# Designing an antibody against a polyhydroxyalkanoic acid system protein

The target is a polyhydroxyalkanoic acid system protein from Burkholderiales.

Target sequence: MTDIRITRSHGLPPEQARSAAQKMADRMVSEFDMKTQWNGDVLAFERSGVSGTLALRENEAQVEVKLDFLFKAFASTLEEKIARNMDKAFGIPA

The site is largely helical, with a hydrophobic patch formed by Phe32, Phe69, Leu70, Phe71, Phe74 and Leu78. It also includes polar residues such as Arg47, Ser48, Asp68 and Lys72.

The binder is an antibody Fv, starting from: VH: QVQLVQSGAEVKKPGSSVKVSCKASGGAFDDSIISWVRQAPGQGLEYLGEVLPFLGAQNYNKKFKGRVTITADKSTSTAYMELSSLRSEDTAVYYCARSYYEDGIEPESLAYWGQGTMVTVSS VL: DVVMTQSPLSLPVTLGQPASISCRSSQSLVGEGGNTYLNWFQQRPGQSPRRLIYKASNRASGVPDRFSGSGSGTDFTLKISRVEAEDVGVYYCMQDAGFTYTFGQGTKLEIK

In silico complex, binder last:
Amino acid sequence: MTDIRITRSHGLPPEQARSAAQKMADRMVSEFDMKTQWNGDVLAFERSGVSGTLALRENEAQVEVKLDFLFKAFASTLEEKIARNMDKAFGIPA
Amino acid sequence: QVQLVQSGAEVKKPGSSVKVSCKASGGAFDDSIISWVRQAPGQGLEYLGEVLPFLGAQNYNKKFKGRVTITADKSTSTAYMELSSLRSEDTAVYYCARSYYEDGIEPESLAYWGQGTMVTVSS
Amino acid sequence: DVVMTQSPLSLPVTLGQPASISCRSSQSLVGEGGNTYLNWFQQRPGQSPRRLIYKASNRASGVPDRFSGSGSGTDFTLKISRVEAEDVGVYYCMQDAGFTYTFGQGTKLEIK
């Protein structure tokens, strides 16, 4: 069951979309101490209590996050932080 | 091994603030939740709120929202609880407690408790 | 907030005899996935609380097997099969099904 789902449209060519996703991954590593791994067009990320994916599609990026029981109370805060990082990385105005 | 060591007892006047510290050792501080629970003399347990250090995020009991601030310092593995606008009814032992998450081990709410910090509010 | 109601509030027990403590919640503690988020804590005189039972029926590490928890939904029971002198203290149920944890009033167990 997904606790957080964020979808954003983008007008980026595939190479630029991949670069934006990588920039977001780098921020998630530095900010949240996550481990990341690409599998095709899907970026997996995880740390203790948090796991998720960023899926790149033709004109959109979708993030899904699953939280362990203990962390569910913080879902809205995490969602806000992820959405902000996503908007910055994909060039979406605030 | 997990340990939580709290700061010493405090005597405060009504209207002032108190800040209690809770230093954690053993296990990853960033992967745990530090919660605060108080117990007035001869009374039961009351949850105040908690902090998730890796996210810098809090969850508060709405009864205390506006008076309680809970923070964490990852560099020192220390959580803090500050209660403002103190009243005599705030006289209590304040406990920190750690909810632990570790891969492969079932997560446990309030699994480890500090020794408690007595806060006395008197005029 | 979920209200937790314990009974009895005072429980004198003869050494070696069983003891039973009830806890009722104002709403179901069954979460997504079917887990029941009810905990039992023990507080010995002068000590910090210690968790005995989680998810209604699971004993925490180091808790003797004379302690057992049961129940589901809104009605829960902590049982001690044979009370020992070291069991003196106050017992609290607590729900962590919601984001604001709430405790029962406590049950003071004494040896009579």

Numbering runs sequentially along each chain. Antibody residues are labelled heavy or light, and all others belong to the target. Every structure and binding outcome here is a computer prediction, not a measurement. Each design is made from the parent, the best design so far, and compared with it.

## 1. Three aromatics and a glutamate

Heavy phenylalanine 54 changes to leucine, heavy tyrosine 101 to phenylalanine, light glutamate 32 to aspartate and light tyrosine 37 to tryptophan. Originally, heavy Phe54 touches Phe32, Arg47 and Phe71, while heavy Tyr101 meets Ser48, Gly49 and Asp68. Light Glu32 grazes Met1, and light Tyr37 rests on Phe69.

Computed binding drops sharply, and no reliable complex emerges. The aromatic contacts may depend on precise shape, but no single change can be blamed.

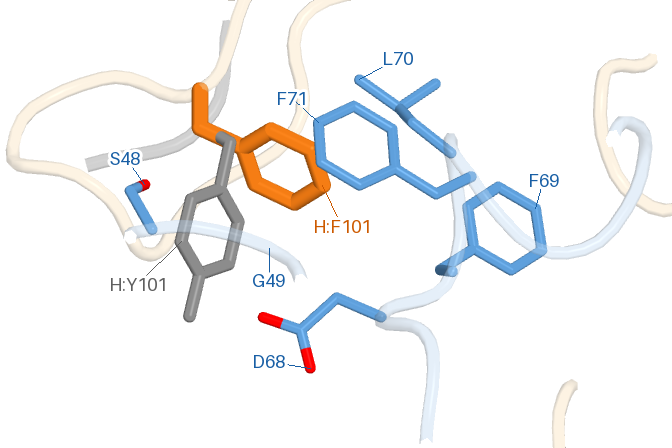
Heavy tyrosine 101 (gray) to phenylalanine (orange), with target residues including Ser48, Gly49 and Asp68 in blue. Each close-up shows one of several predicted models, with close polar atoms joined by dashes; only those that persist from model to model count as bonds in the text.

## 2. Around Phe74 and Leu70

Heavy glutamate 50 changes to methionine and heavy alanine 57 to leucine; both originals touch Phe74. Heavy serines 99 and 109, which respectively contact and graze Leu70, become threonines.

The set is predicted to be tolerated, and the parent stays. Heavy Leu57 additionally reaches Leu78, and hydrogen bonds appear elsewhere, yet the extra contact brings no net advantage.

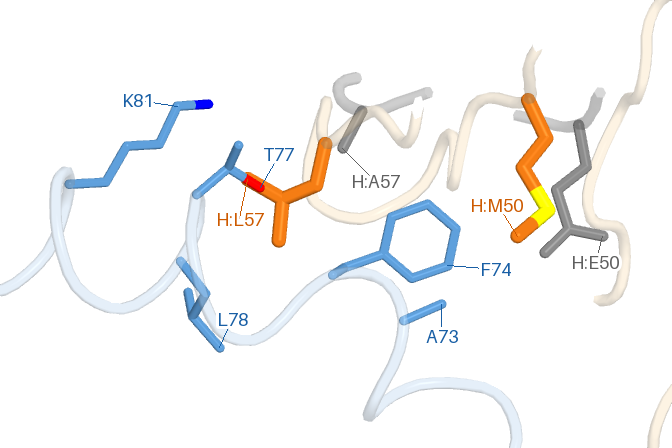
Heavy alanine 57 to leucine and glutamate 50 to methionine, near target Phe74, Thr77 and Leu78.

## 3. Light 96 and 99

In CDR-L3, light aspartate 96 changes to alanine and light phenylalanine 99 to leucine. The aspartate lies against Phe69, the phenylalanine against Lys72 and Ala73.

The pair is predicted to be advantageous and is carried forward. Light Ala96 makes no persistent contact, light Leu99 keeps Ala73, and heavy Asn59 gains Phe74. Removing a charge beside a hydrophobic patch may help, though the two changes are not separated.

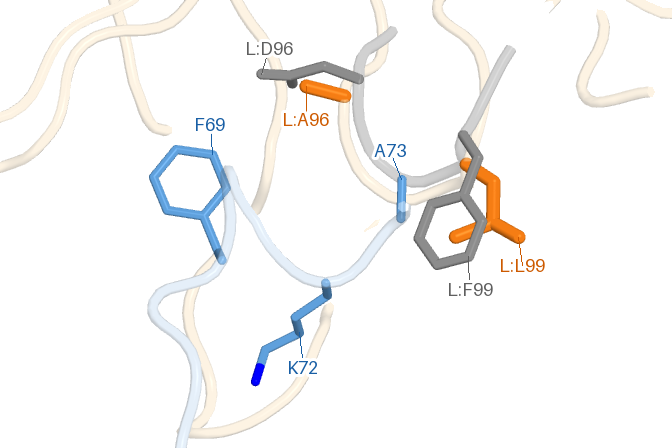
Light phenylalanine 99 to leucine and aspartate 96 to alanine, with target Phe69, Lys72 and Ala73.

## 4. Heavy 107

Heavy proline 107, resting on Phe69 and Leu70 from CDR-H3, changes to alanine.

Computed binding holds level, so the proline stays. Alanine keeps both contacts, suggesting that the ring is dispensable.

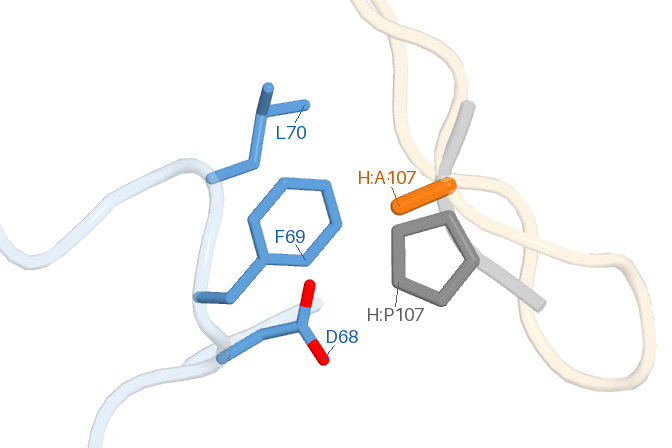
Heavy proline 107 to alanine, beside target Asp68, Phe69 and Leu70.

## 5. Heavy 109

Heavy serine 109, which only brushes Phe69 and Leu70, changes to alanine.

This design ranks better and becomes the parent. The contacts remain faint and do not explain the gain; perhaps losing the hydroxyl suits these nonpolar surroundings.

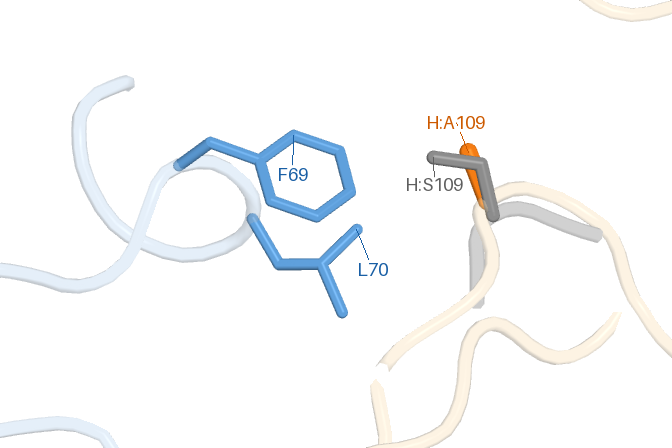
Heavy serine 109 to alanine, near target Phe69 and Leu70.

## 6. Heavy 50, 55 and 107

The heavy chain changes are glutamate 50 to tryptophan, leucine 55 to glutamate and proline 107 to isoleucine. Heavy Glu50 touches Phe74; heavy Leu55 meets Phe32, Leu78 and Lys81; heavy Pro107 meets Phe69 and Leu70.

The predicted loss is large, with no dependable binding geometry. Burying a charge near Phe32 and Leu78 could be costly, as could crowding by either larger residue.

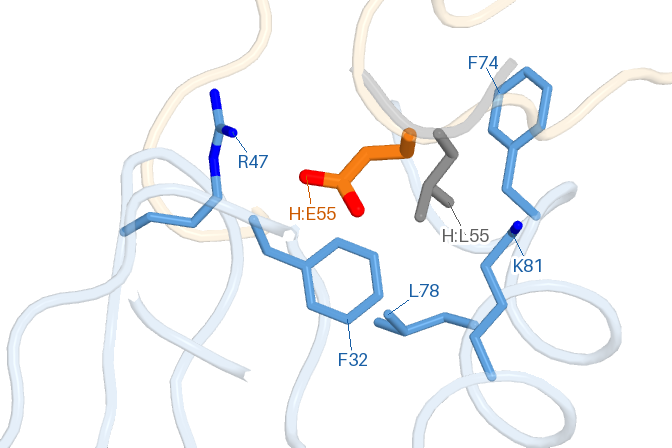
Heavy leucine 55 to glutamate, overlaid on the parent's pose, with target Phe32, Leu78 and Lys81.

## 7. Heavy 51

Heavy valine 51, in marginal contact with Phe74, changes to tryptophan.

The change is expected to reduce affinity. Tryptophan finds no lasting target contact, heavy Ile33 loses Phe74, and light Glu32 loses a salt bridge to Lys66. The bulky ring may disturb how the loops sit.

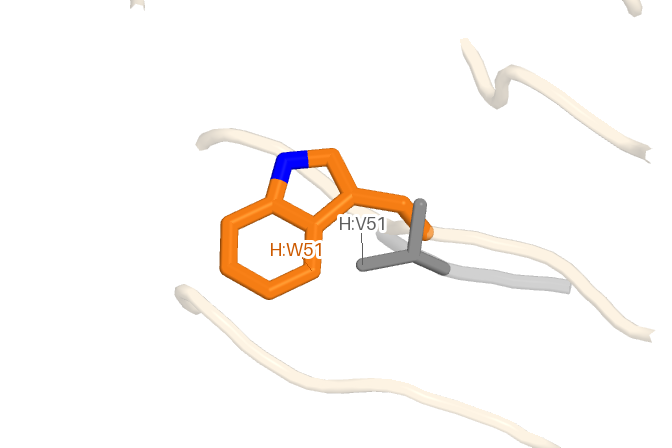
Heavy valine 51 to tryptophan, with no target residue near enough to draw.

## 8. Changes across three loops

Heavy tyrosine 101 changes to tryptophan, heavy aspartate 103 to lysine, light glutamate 32 to serine and light threonine 100 to proline. The tyrosine touches Ser48, Gly49, Asp68 and Phe71. The glutamate pairs with Lys66 and Lys72 but lies near the like-charged Asp3. The others lack stable contacts.

The design ranks about level and is set aside. Heavy Trp101 only skims the target, and light Ser32 gives up the salt bridges. New contacts from heavy Asp31 to Ser48 and heavy Pro107 to Asp68 may compensate.

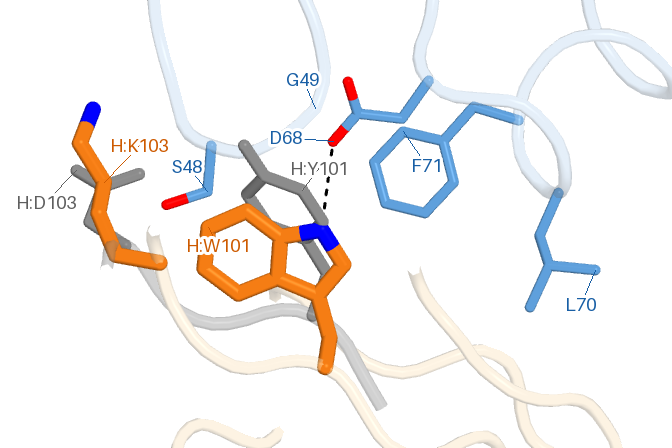
Heavy tyrosine 101 to tryptophan and aspartate 103 to lysine, with target Ser48, Gly49 and Asp68.

## 9. Heavy 30, 31 and 101

The heavy chain changes are aspartate 30 to tyrosine, aspartate 31 to asparagine and tyrosine 101 to leucine. Heavy Asp30 grazes Arg47, heavy Asp31 forms a salt bridge with it, and heavy Tyr101 covers Ser48, Gly49, Asp68 and Phe71.

Computed binding goes down. Heavy Tyr30 reaches Asp33, heavy Asn31 hydrogen-bonds to Arg47, and heavy Leu101 trades Gly49 and Asp68 for Leu70. Losing the charge pair or the ring at heavy 101 could be responsible.

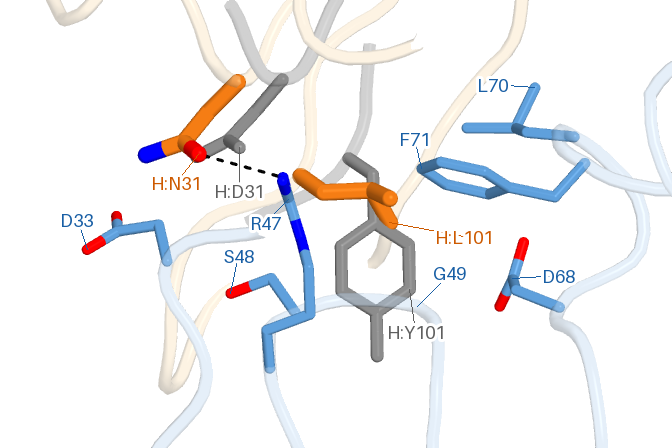
Heavy tyrosine 101 to leucine and aspartate 31 to asparagine, with target Arg47, Ser48 and Phe71.

## 10. Heavy 30 and CDR-H3

The heavy chain changes are aspartate 30 to serine, serine 99 to isoleucine, tyrosine 101 to tryptophan and isoleucine 105 to glycine. The old residues respectively graze Arg47, touch Leu70, cover the Ser48 region and make no regular contact.

The result is a predicted gain, and all four changes are kept. Heavy Ser30 makes a backbone hydrogen bond with Arg47, heavy Ile99 meets Phe71, and heavy Trp101 contacts Ser48 and Phe71. Better enclosure of Phe71 is a plausible reason, though no change is isolated.

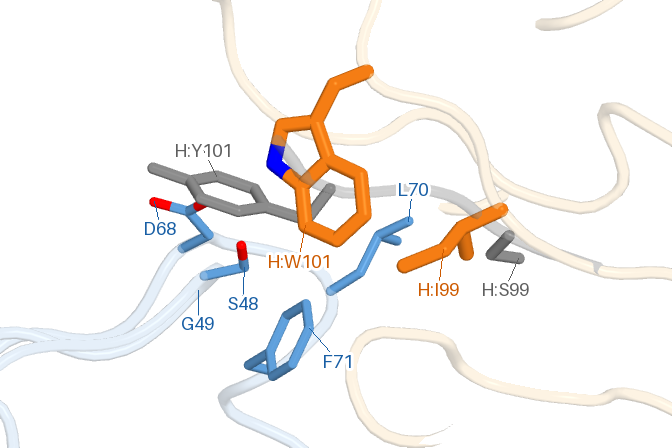
Heavy tyrosine 101 to tryptophan and serine 99 to isoleucine, with the old binder overlaid on the new pose, near target Ser48, Leu70 and Phe71.

## 11. Heavy 108, light 98 and light 100

Heavy glutamate 108 changes to threonine, light glycine 98 to serine and light threonine 100 to proline. Only the glutamate reaches the target, brushing Leu70.

Computed binding goes up, making this the parent. The new residues add no contacts, and light Leu99 loses Ala73, so contacts do not explain it. An effect on loop shape is possible.

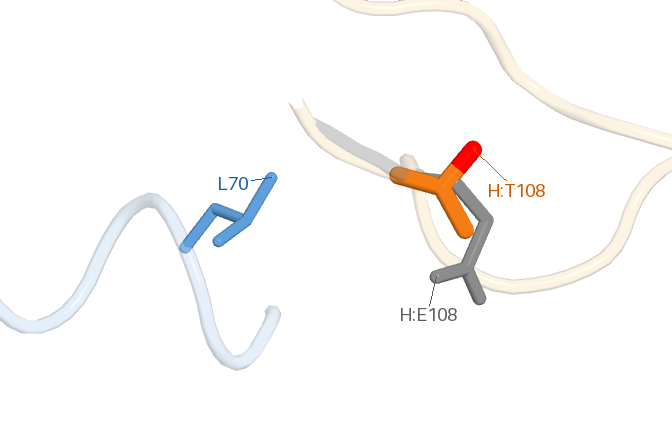
Heavy glutamate 108 to threonine, near target Leu70.

## 12. Heavy 54 and three light positions

Heavy phenylalanine 54 changes to glutamine, light tyrosine 37 to valine, light alanine 96 to methionine and light tyrosine 101 to tryptophan. Heavy Phe54 sits among Phe32, Arg47, Val50 and Phe71, light Tyr37 touches Phe69, and the other two skim Leu70.

The set is predicted to be highly damaging. Heavy Gln54 keeps Phe32 and hydrogen-bonds to the Glu31 backbone, but loses its other partners. As in design 1, removing this ring may be costly, although light Tyr37 also changes both times.

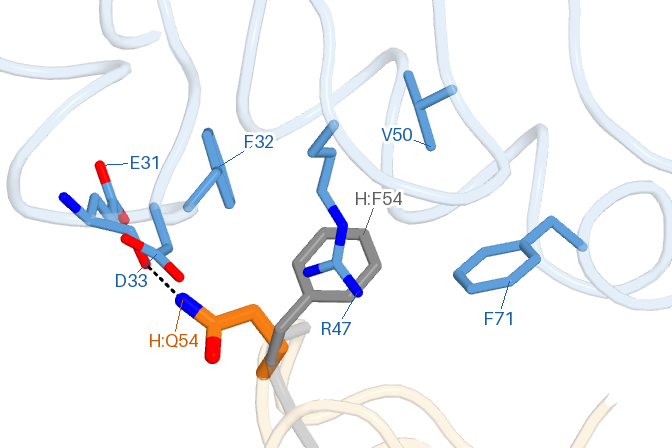
Heavy phenylalanine 54 to glutamine, among target Glu31, Phe32, Arg47, Val50 and Phe71.

## 13. Heavy 58 and light 97

Heavy glutamine 58 changes to methionine and light alanine 97 to serine. The originals just reach Phe74 and Phe69, respectively.

Predicted binding is essentially unchanged, and the parent stays. Both contacts remain marginal, which probably explains the tolerance.

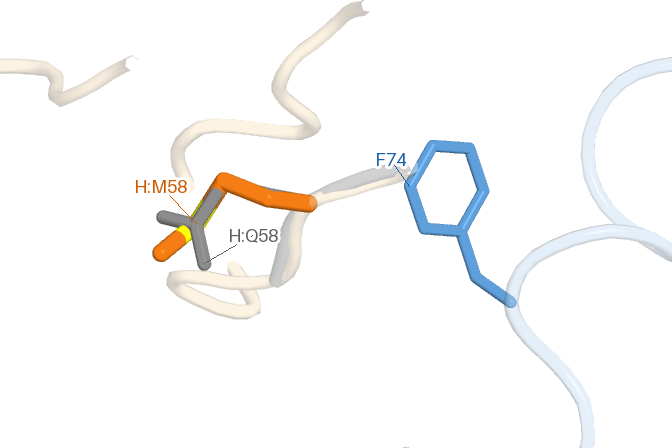
Heavy glutamine 58 to methionine, near target Phe74.

## 14. Heavy 109 and light 96

Heavy alanine 109, now against Leu70, changes to methionine. Light alanine 96, grazing Phe69 and Leu70, changes to leucine.

The design ranks far worse. Heavy Met109 still touches Leu70, but heavy Ile99 and heavy Pro107 lose Phe71, and heavy Leu55 loses Thr77. Bulk at one or both positions may shift the fit.

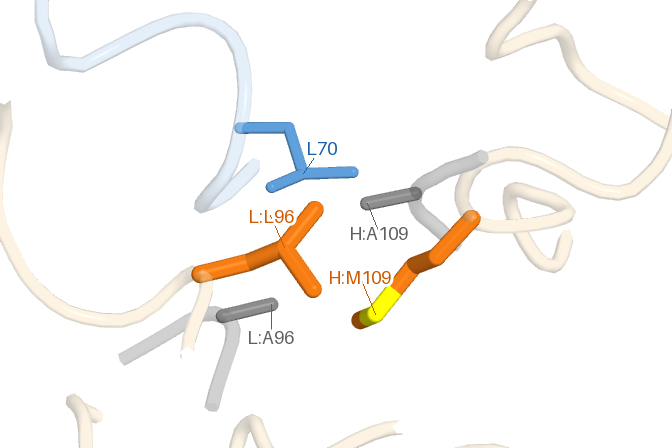
Heavy alanine 109 to methionine and light alanine 96 to leucine, with target Leu70.

## 15. Heavy 33

Heavy isoleucine 33, touching Leu70, Phe71 and Phe74 from CDR-H1, changes to leucine.

The change is predicted to be tolerated but is not kept. Leucine loses Leu70 while holding both rings, which is apparently enough.

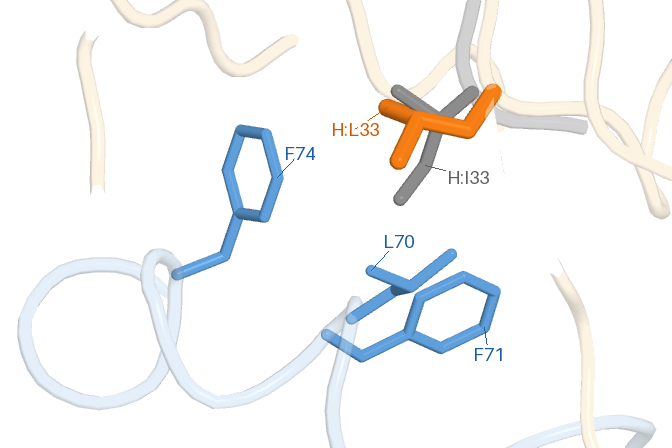
Heavy isoleucine 33 to leucine, with target Leu70, Phe71 and Phe74.

## 16. Heavy 55

Heavy leucine 55, lying against Phe32, Thr77, Leu78 and Lys81, changes to asparagine.

Computed binding falls steeply, and the antibody can no longer be placed with confidence. Asparagine is similar in size but polar, so this position probably needs a hydrophobic side chain, consistent with design 6.

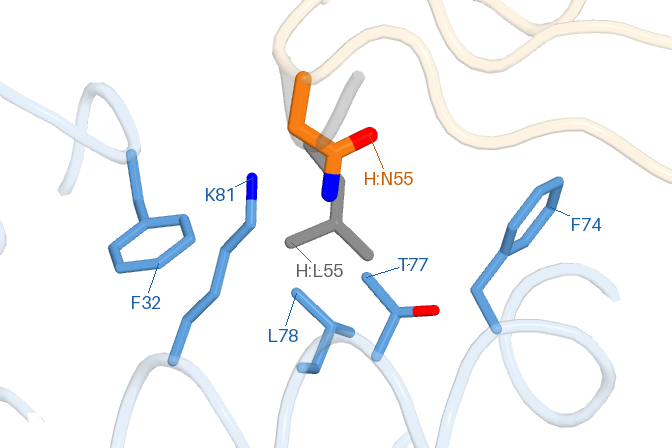
Heavy leucine 55 to asparagine, with target Phe32, Thr77, Leu78 and Lys81.

## 17. Light 33 and 96

Light glycine 33, without a regular contact, changes to asparagine. Light alanine 96, brushing Phe69 and Leu70, changes to serine.

The design ranks alongside the parent, which stays. Light Asn33 grazes Phe69 and light Ser96 keeps the faint contacts, suggesting room for a small polar residue at light 96.

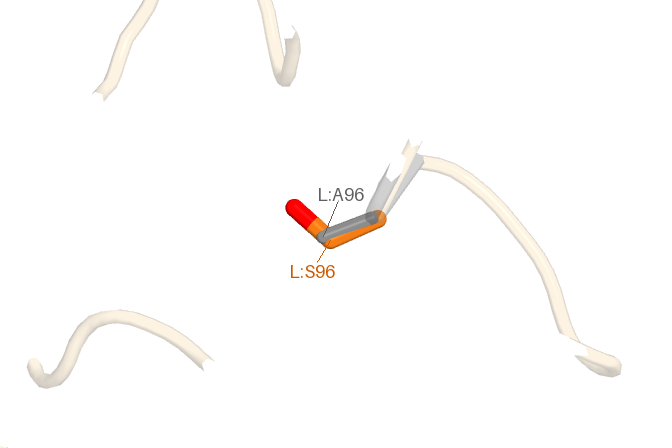
Light alanine 96 to serine, with no target residue near enough to draw.

## What the predictions favor

The best overall is design 11, which ranks far better than the start and has a confidently predicted interface. It accumulates the changes of designs 3, 5, 10 and 11.

Final sequence: VH: QVQLVQSGAEVKKPGSSVKVSCKASGGAFSDSIISWVRQAPGQGLEYLGEVLPFLGAQNYNKKFKGRVTITADKSTSTAYMELSSLRSEDTAVYYCARIYWEDGGEPTALAYWGQGTMVTVSS VL: DVVMTQSPLSLPVTLGQPASISCRSSQSLVGEGGNTYLNWFQQRPGQSPRRLIYKASNRASGVPDRFSGSGSGTDFTLKISRVEAEDVGVYYCMQAASLPYTFGQGTKLEIK

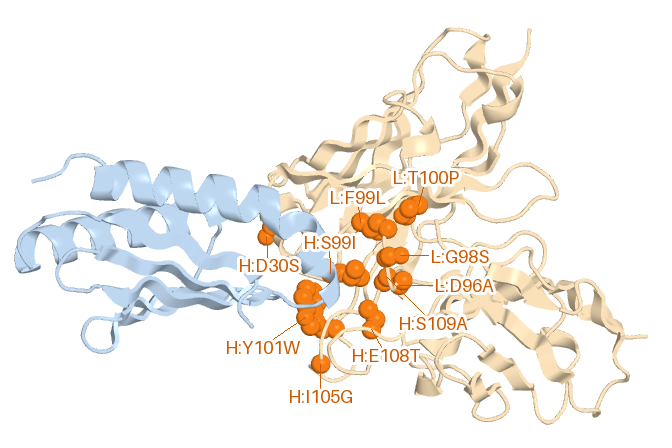
The final complex, with the target pale blue, the binder pale orange and side chains that differ from the start as orange spheres.

The predictions favor a hydrophobic heavy chain surface over the target's helical patch. The clearest evidence is for a nonpolar residue at heavy 55, against Phe32 and Leu78. An aromatic ring at heavy 54 also looks valuable, though it is never changed alone. Heavy Ile33 and heavy Leu52 cover Phe71 and Phe74, while heavy Ile99, Trp101 and Pro107 gather around Phe71.

Polar partners appear to suit the rim. In the final model, heavy Ser30 and heavy Asp31 engage Arg47, and light Glu32 pairs with Lys72, although that pairing may be dispensable. Light Tyr37 adds an aromatic contact with Phe69.

Near Phe69 and Leu70, the predictions favor small side chains: alanine at heavy 109, and alanine or serine at light 96. They disfavor enlarging both together, placing tryptophan at heavy 51, and making heavy 55 polar.